User: The target is the copper chaperone PCu(A)C from Sphingorhabdus sp.

Target sequence: LVMALPIVAMTLSSCGRAPELRVNDAVVILSPVDSNPAALYFTIHGGPEKVYLNSVLSRSVIRSEVHESKVDPKTGMVTMEPTRKIEIPAKGTVEFKRGGKHVMLWGVNRPARQLKELEAEFIFSNGDRIIVDAEVRAATAGDADKKDAHSGH

Starting minibinder: LNFKMAIFEIKLPGNITVNGEIEVVDGKLLADFFIKTPDSLTMYMFEYDNPSYEHLEEAIKLFVEVLKKKGIDVSEEEIFDDLEYYDEDDDQ

Folding the sequences together gives this model.
Amino acid sequence: LVMALPIVAMTLSSCGRAPELRVNDAVVILSPVDSNPAALYFTIHGGPEKVYLNSVLSRSVIRSEVHESKVDPKTGMVTMEPTRKIEIPAKGTVEFKRGGKHVMLWGVNRPARQLKELEAEFIFSNGDRIIVDAEVRAATAGDADKKDAHSGH
Amino acid sequence: LNFKMAIFEIKLPGNITVNGEIEVVDGKLLADFFIKTPDSLTMYMFEYDNPSYEHLEEAIKLFVEVLKKKGIDVSEEEIFDDLEYYDEDDDQ
């Protein structure tokens, strides 16, 4: 396996020739309104074949929903509505960002909030399951209301 | 603007909730408004650079236009009356 060592990042010994389906840069942004979902953002890199992202699950949440955006060009208003599947093109990149696609997470539990990390499982149409750790960032004003008055944000 | 975060939540018959969260951060106003029904959740997002109260008013106005189209009887006045503001001045 000496060949795999020098250029693993570029060619990767496990796959050499073809990109693999993967998920990077996962982050959860908490809502200051407890009844509102948190938003999970990430980037999906497509593998050798087209797949769909069917769902995202986590033991640290009550439920999740995948959402997609539509922008009104007259007002700049972005509308997010639930969707069931997001196409991931072969060898493509799909970003989940504010104002675009994202995953709503309901009921992010206290351990995840305290550790600032949660485990997210991405389930694809081809049966692949990818597990990543997402950084959890607290909402600013809501957290201030729940903290001691003089602790800062 | 005089606040860091603002929140409203209006509950309606039929397990319908209309709420919103507005944050002033990094020189921007970020407004996320939600329509929650038993079957769905829809979010409406606004983002303005160099935020002002006019931007907040515009976002709420546009959201109320959506509510009217969906037959949800919530006015701009009701939303403004329900807003709860949070900032460092509230700690005094």

Expert: All structures and outcomes here are computed predictions, with no experimental check behind them.

User: What does L41F do in the first round?

Expert: Predicted affinity increases. Binder Leu41, on strand 4, rests against target Pro37 and Trp106. Phenylalanine keeps both and also reaches target Met104, so the larger ring probably fills this hydrophobic patch better. Binder Phe46 also gains a backbone hydrogen bond to target Arg98. This design becomes the template, the base for further substitutions.

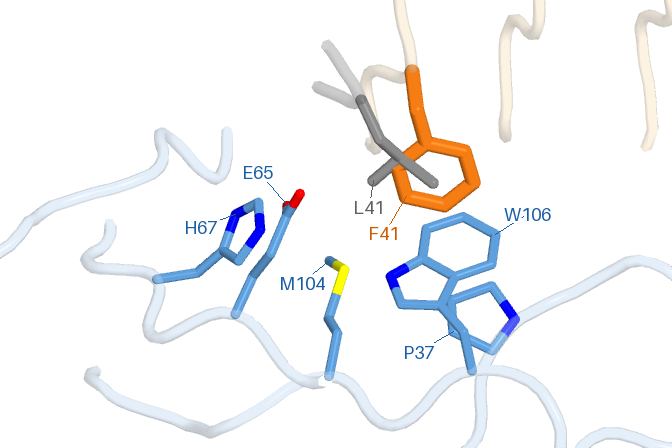
L41F, with the old side chain in gray, the new one in orange, and target residues including Pro37, Met104 and Trp106 in blue. Dashes in these pictures mark polar contacts in a single prediction; only those that persist from model to model count as bonds in the text.

User: How does F41L/Y44F compare?

Expert: It scores below the template. Returning to leucine gives up the contact with target Met104, while binder Phe44 touches target Met77 and Thr79 just as the tyrosine does. Given the first round, losing the ring at 41 is the likelier cause.

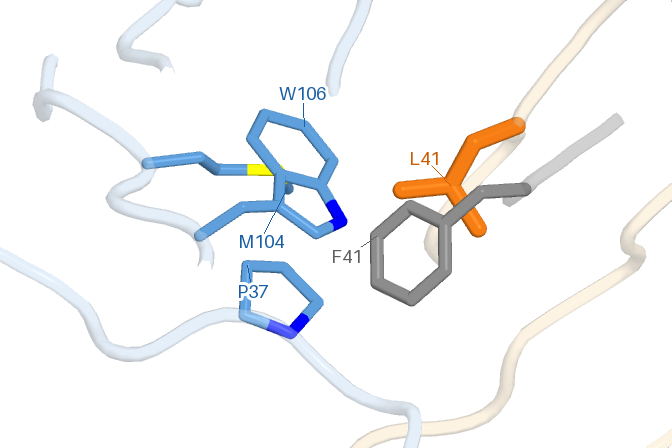
F41L beside target Pro37, Met104 and Trp106.

User: And S52T/Y86F?

Expert: Predicted binding is about the same. Binder loop position 52 has no lasting target contact with either side chain, and either ring at 86, on strand 5, lies against target Lys146. Binder Lys36 loses hydrogen bonds to target Ser35 and Asn36 at no evident net cost. Neither substitution is kept.

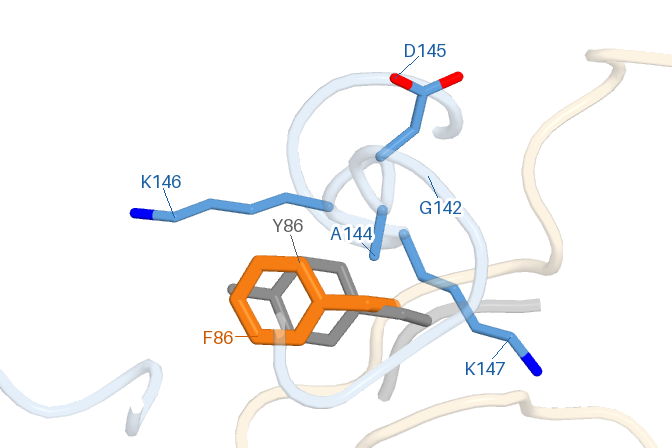
Y86F near target Asp145, Lys146 and Lys147.

User: What happens with F46W?

Expert: Predicted affinity is essentially unchanged, and the template keeps Phe46. Both rings meet target Met77 from strand 4. Tryptophan finds no new partner for its extra bulk, and the backbone hydrogen bond to target Arg98 drops out.

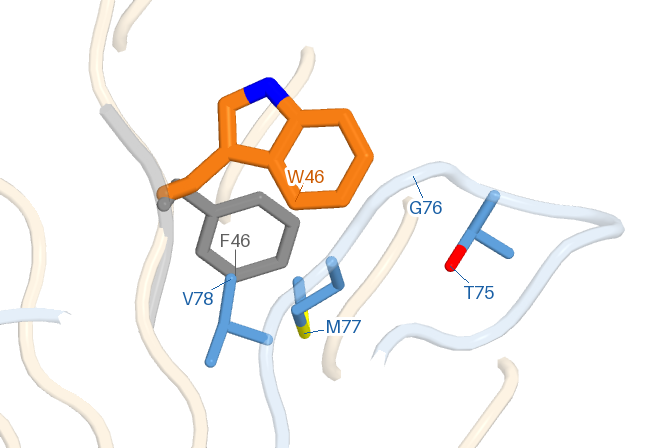
F46W next to target Thr75, Gly76, Met77 and Val78.

User: What about Y44T/E47W?

Expert: Predicted binding is far weaker, so the pair is dropped. On the template's strand 4, Tyr44 covers target Met77 and Thr79, and Glu47 forms a salt bridge with target Arg98. The variant cannot be placed reliably, so its contacts are unknown. Losing the aromatic surface, the charge or both could be responsible.

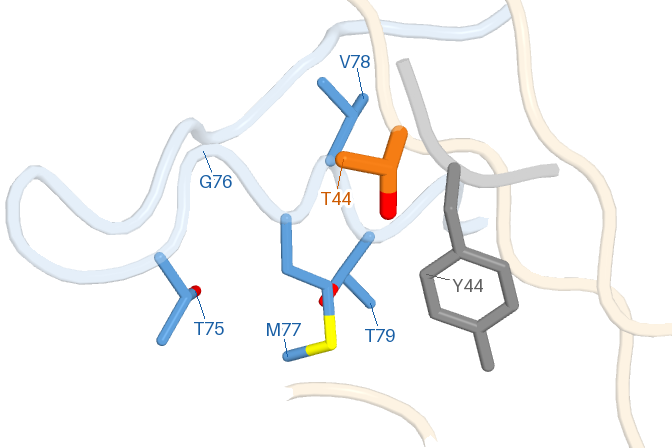
Y44T alongside target Met77, Val78 and Thr79.

User: How does D32Y/M45V fare?

Expert: It scores far below the template. Binder Asp32, on strand 3, normally pairs with target Arg98. Binder Met45 joins strand 4 to target Val78 through a backbone hydrogen bond and touches target Met80, Arg98 and Gly99. No dependable arrangement emerges for the variant. Removing the acid and shortening the flexible methionine are both plausible causes.

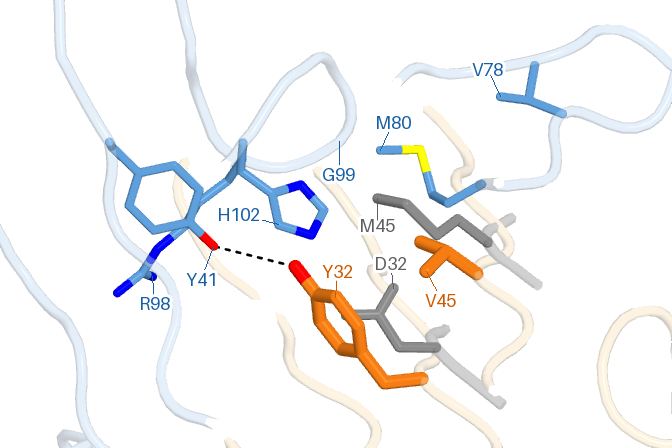
D32Y/M45V among target Val78, Met80, Arg98 and Gly99.

User: What does N19F/F41W give?

Expert: Predicted affinity decreases sharply, and the template stands. Its Asn19, on strand 2, hydrogen-bonds to target Asn36, which a phenylalanine side chain cannot do. Tryptophan may also be too large for the spot that binder Phe41 fills among target Pro37, Met104 and Trp106. The variant's placement is too uncertain to check either idea.

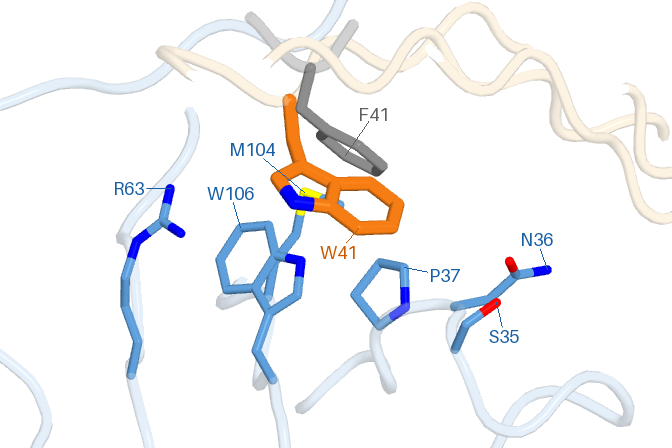
F41W near target Asn36, Pro37, Met104 and Trp106.

User: And K4M?

Expert: It scores level with the template and is not adopted. Neither lysine nor methionine at this strand 1 position makes consistent contact with the target.

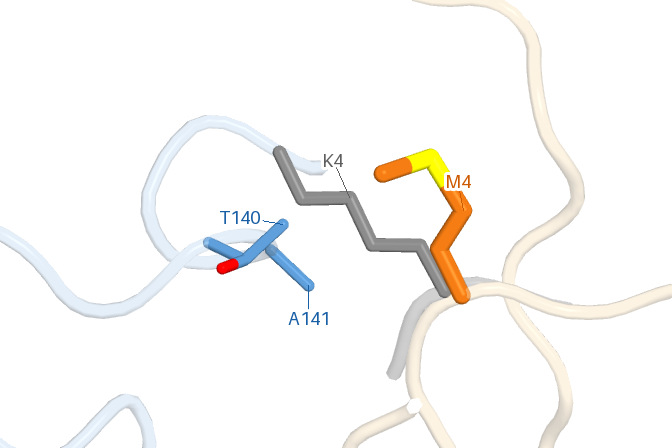
K4M with target Thr140 and Ala141.

User: What comes of E47D/D90Y?

Expert: Predicted binding holds steady, so the template is unchanged. The shorter acid at binder position 47 preserves the salt bridge to target Arg98. Binder Asp90, in a loop, has no regular partner, whereas tyrosine touches target Pro32, hydrogen-bonds to its backbone, and pairs backbone to backbone with target Ala141. Binder Phe46 loses its backbone bond to target Arg98. New contacts need not bring a net gain.

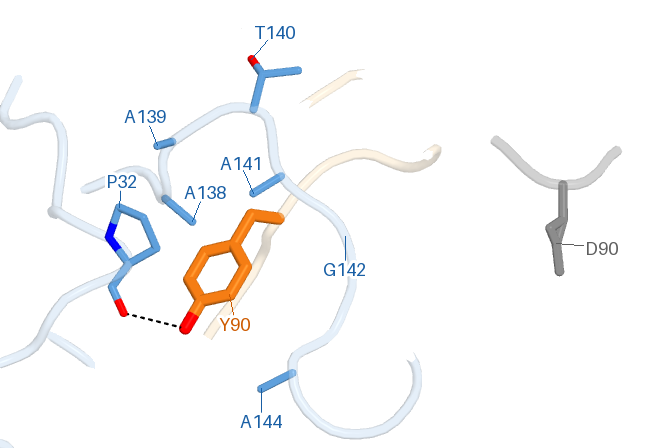
D90Y, with the old binder laid onto the new pose, near target Pro32, Thr140 and Ala141.

User: How about E23F/L30Q?

Expert: This design is predicted to bind much more tightly and becomes the template. On strand 2, binder Glu23 only grazes target Ala139, but phenylalanine settles against target Pro32, Ala139 and Thr140, whose small, largely nonpolar surfaces plausibly suit a ring better than a charge. On strand 3, Gln30 leans on target Arg98 as leucine does.

Binder Asp26 now meets target Gly142 and hydrogen-bonds to the backbone of target Asp143, despite their like charges. Meanwhile binder Lys36 loses its bond to the target's Ser35 backbone, and binder Met45 leaves target Gly99. The contacts point toward Phe23, but this round does not separate the substitutions.

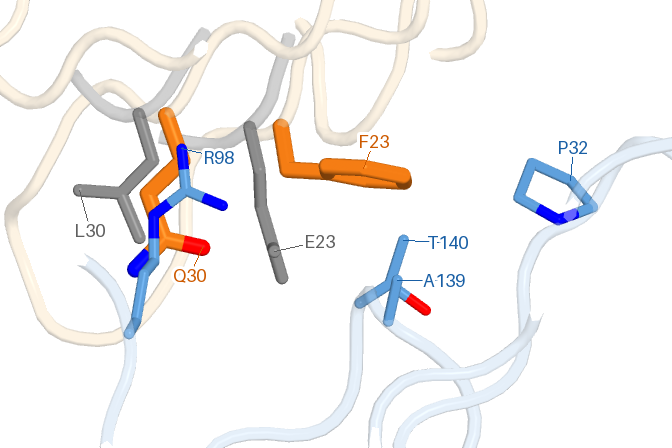
E23F/L30Q with target Pro32, Arg98, Ala139 and Thr140.

User: What is the effect of E21L?

Expert: Predicted affinity decreases greatly. Binder Glu21, on strand 2, hydrogen-bonds to target Ser31 and Asn36 while lying across Pro32 and Val33 in the same loop. Leucine retains only the nonpolar contacts. The binder shifts, separating its Phe23 from target Thr140 and its Asp26 from target Gly142 and the Asp143 backbone. Glutamate, which stays, seems to help set the binder's position.

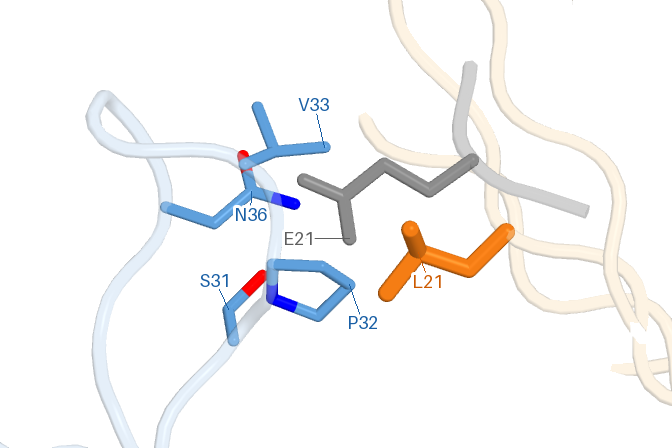
E21L against target Ser31, Pro32, Val33 and Asn36.

User: Where does S40G/F41Y land?

Expert: It scores far below the template. Binder position 40 has no settled target contact either way, though glycine could loosen strand 4. Tyr41 keeps target Pro37 and Trp106 but loses Met104, perhaps because its hydroxyl suits that greasy patch poorly. Either substitution could account for the drop.

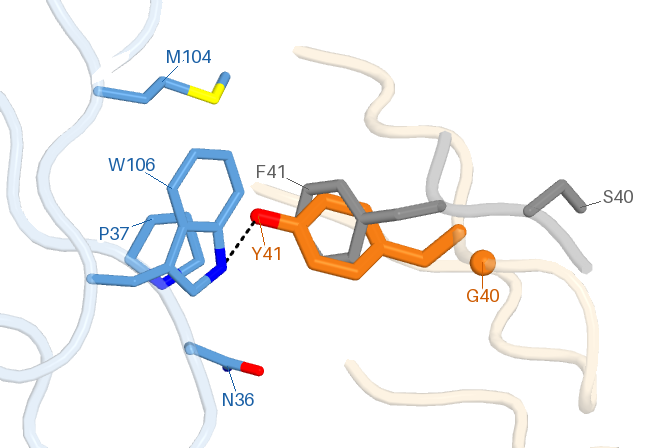
S40G/F41Y beside target Asn36, Pro37, Met104 and Trp106.

User: And D32E?

Expert: The variant is predicted to bind much more weakly, so Asp32 remains. The salt bridge to target Arg98 survives, but the binder moves. Its Asp26 loses hold of target Gly142 and Asp143, although its Lys36 regains the bond to the target's Ser35 backbone. Accommodating the longer acid may displace the rest of the interface.

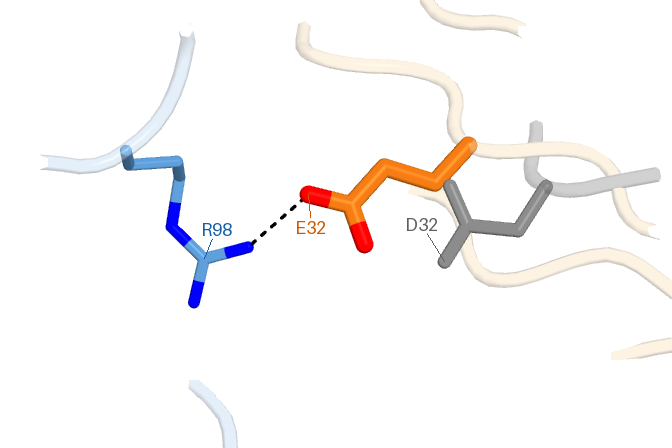
D32E with target Arg98.

User: What does E21S/M43W do?

Expert: Predicted binding is weaker, and neither is kept. Binder Ser21 lacks glutamate's hydrogen bonds to target Ser31 and Asn36 and only brushes Pro32. On strand 4, Trp43 retains methionine's contacts with target Met80 and Met104, including the backbone bond to Met80, and adds Ala39 and His102. The binder repositions, gaining hydrogen bonds to target Ser35 while its Asp26 parts from target Gly142 and the Asp143 backbone. Judging by E21L, losing glutamate is the likelier problem, and tryptophan's own effect is unknown.

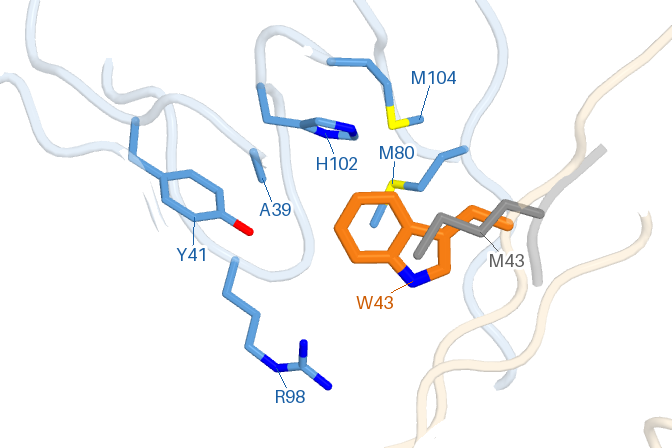
M43W among target Ala39, Met80, His102 and Met104.

User: How does E21Y turn out?

Expert: Predicted affinity decreases, and the template keeps Glu21. Tyrosine touches target Pro32 but gives up Val33 and the hydrogen bonds to Ser31 and Asn36. The binder shifts, and its Asp26 disengages. New hydrogen bonds from binder Glu9 and Lys36 to target Ser35 may be why the loss is milder than with leucine.

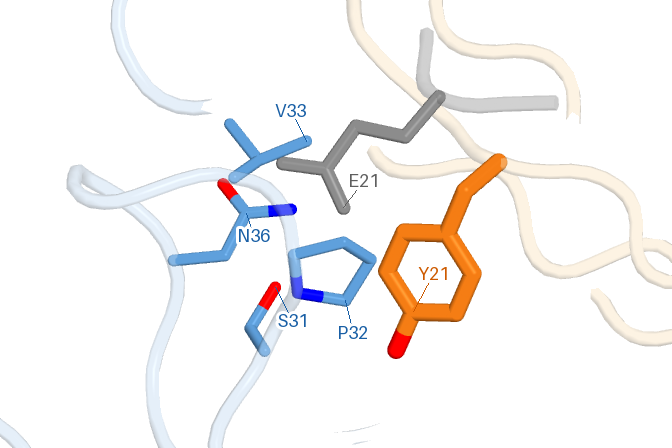
E21Y next to target Ser31, Pro32, Val33 and Asn36.

User: What about I7V/E21D?

Expert: Predicted binding is far weaker than the template's. Binder Asp21 still hydrogen-bonds to target Ser31 and Asn36 and touches Pro32, but misses Val33. On strand 1, Val7 contacts target Val33 where isoleucine contacts Pro32, and binder Asp26 slips off target Gly142. Those hydrogen bonds alone thus do not protect the design. Glutamate's reach may matter too, though the smaller residue at 7 could share the blame.

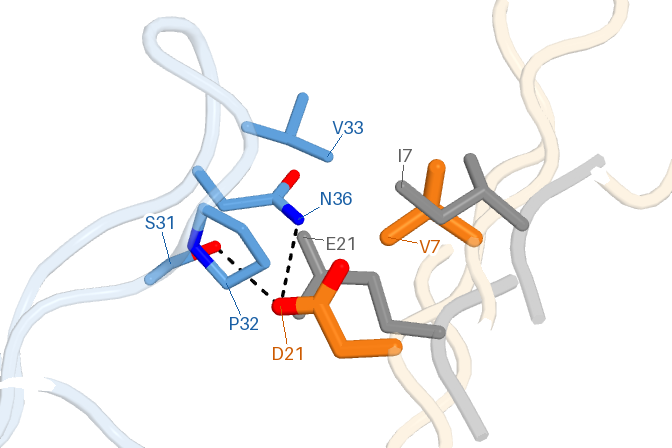
I7V/E21D by target Ser31, Pro32, Val33 and Asn36.

User: And F34R?

Expert: It scores below the template. Both side chains lie against target Asn36 from strand 3, yet with arginine, binder Asp26 loses its contacts with target Gly142 and Asp143. The local contacts do not explain this result.

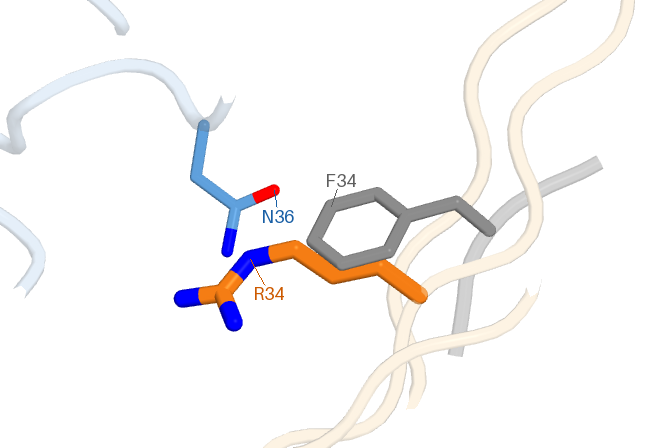
F34R beside target Asn36.

User: What happens with Q30L/D91L?

Expert: Predicted affinity increases, and both substitutions enter the template. Binder position 30 returns to leucine and still rests on target Arg98. Binder loop residue Asp91 has no stable partner, whereas Leu91 reaches target Thr140, plausibly extending the nonpolar cover there. The gain cannot be assigned to either alone, but glutamine at 30 appears dispensable.

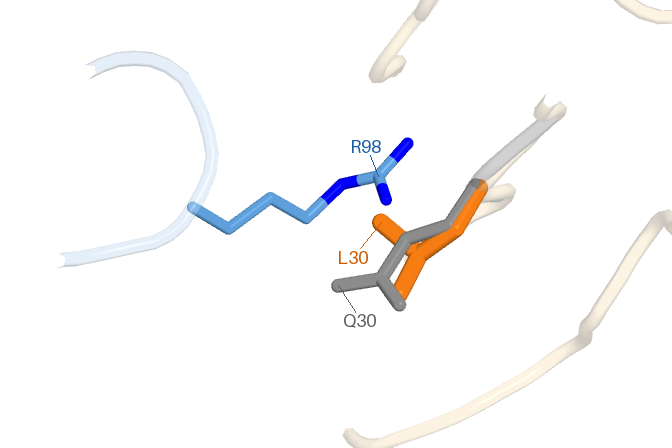
Q30L next to target Arg98.

User: Which design is best overall?

Expert: The latest template, which carries E23F/L41F/D91L. It scores far above the starting design, and its interface is predicted with confidence.

Final sequence: LNFKMAIFEIKLPGNITVNGEIFVVDGKLLADFFIKTPDSFTMYMFEYDNPSYEHLEEAIKLFVEVLKKKGIDVSEEEIFDDLEYYDEDDLQ

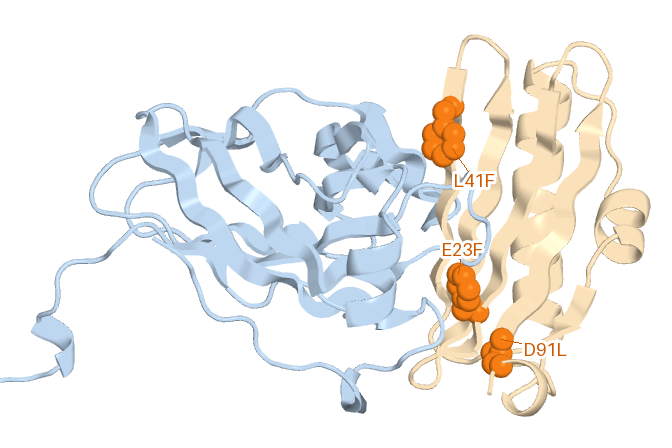
The whole final complex, with the target in pale blue, the binder in pale orange and the E23F/L41F/D91L side chains as orange spheres.

User: What does this target want from a binder?

Expert: The predictions favor well-fitted nonpolar side chains on two patches. Target Pro37, Met104 and Trp106 prefer phenylalanine to leucine at binder position 41, the only gain shown by a lone substitution. Around target Pro32, Ala139 and Thr140, the best design places Phe23 and Leu91, each introduced with another change, along with its original Met5 and Ile7.

Binder strand 4 runs along the target's Met77 to Met80 stretch, with a backbone bond from Met45 and aromatic cover from Tyr44 and Phe46. Target Arg98 is met by two binder acids. Position 32 favors aspartate specifically, while 47 appears to accept either length. The target loop from Ser31 to Asn36 takes hydrogen bonds from binder Asn19, Glu21 and Lys36, and every design that replaces Glu21 scores lower, probably because that site needs both polarity and reach.

The predictions argue against replacing binder Glu21, lengthening Asp32 or putting arginine at 34. Paired substitutions also cast doubt on tyrosine or tryptophan at 41, small branched residues at 44 or 45, and removing either acid facing target Arg98. Extra bulk or extra contacts are not enough by themselves, and the favored side chains fit their patch while leaving the rest of the interface seated.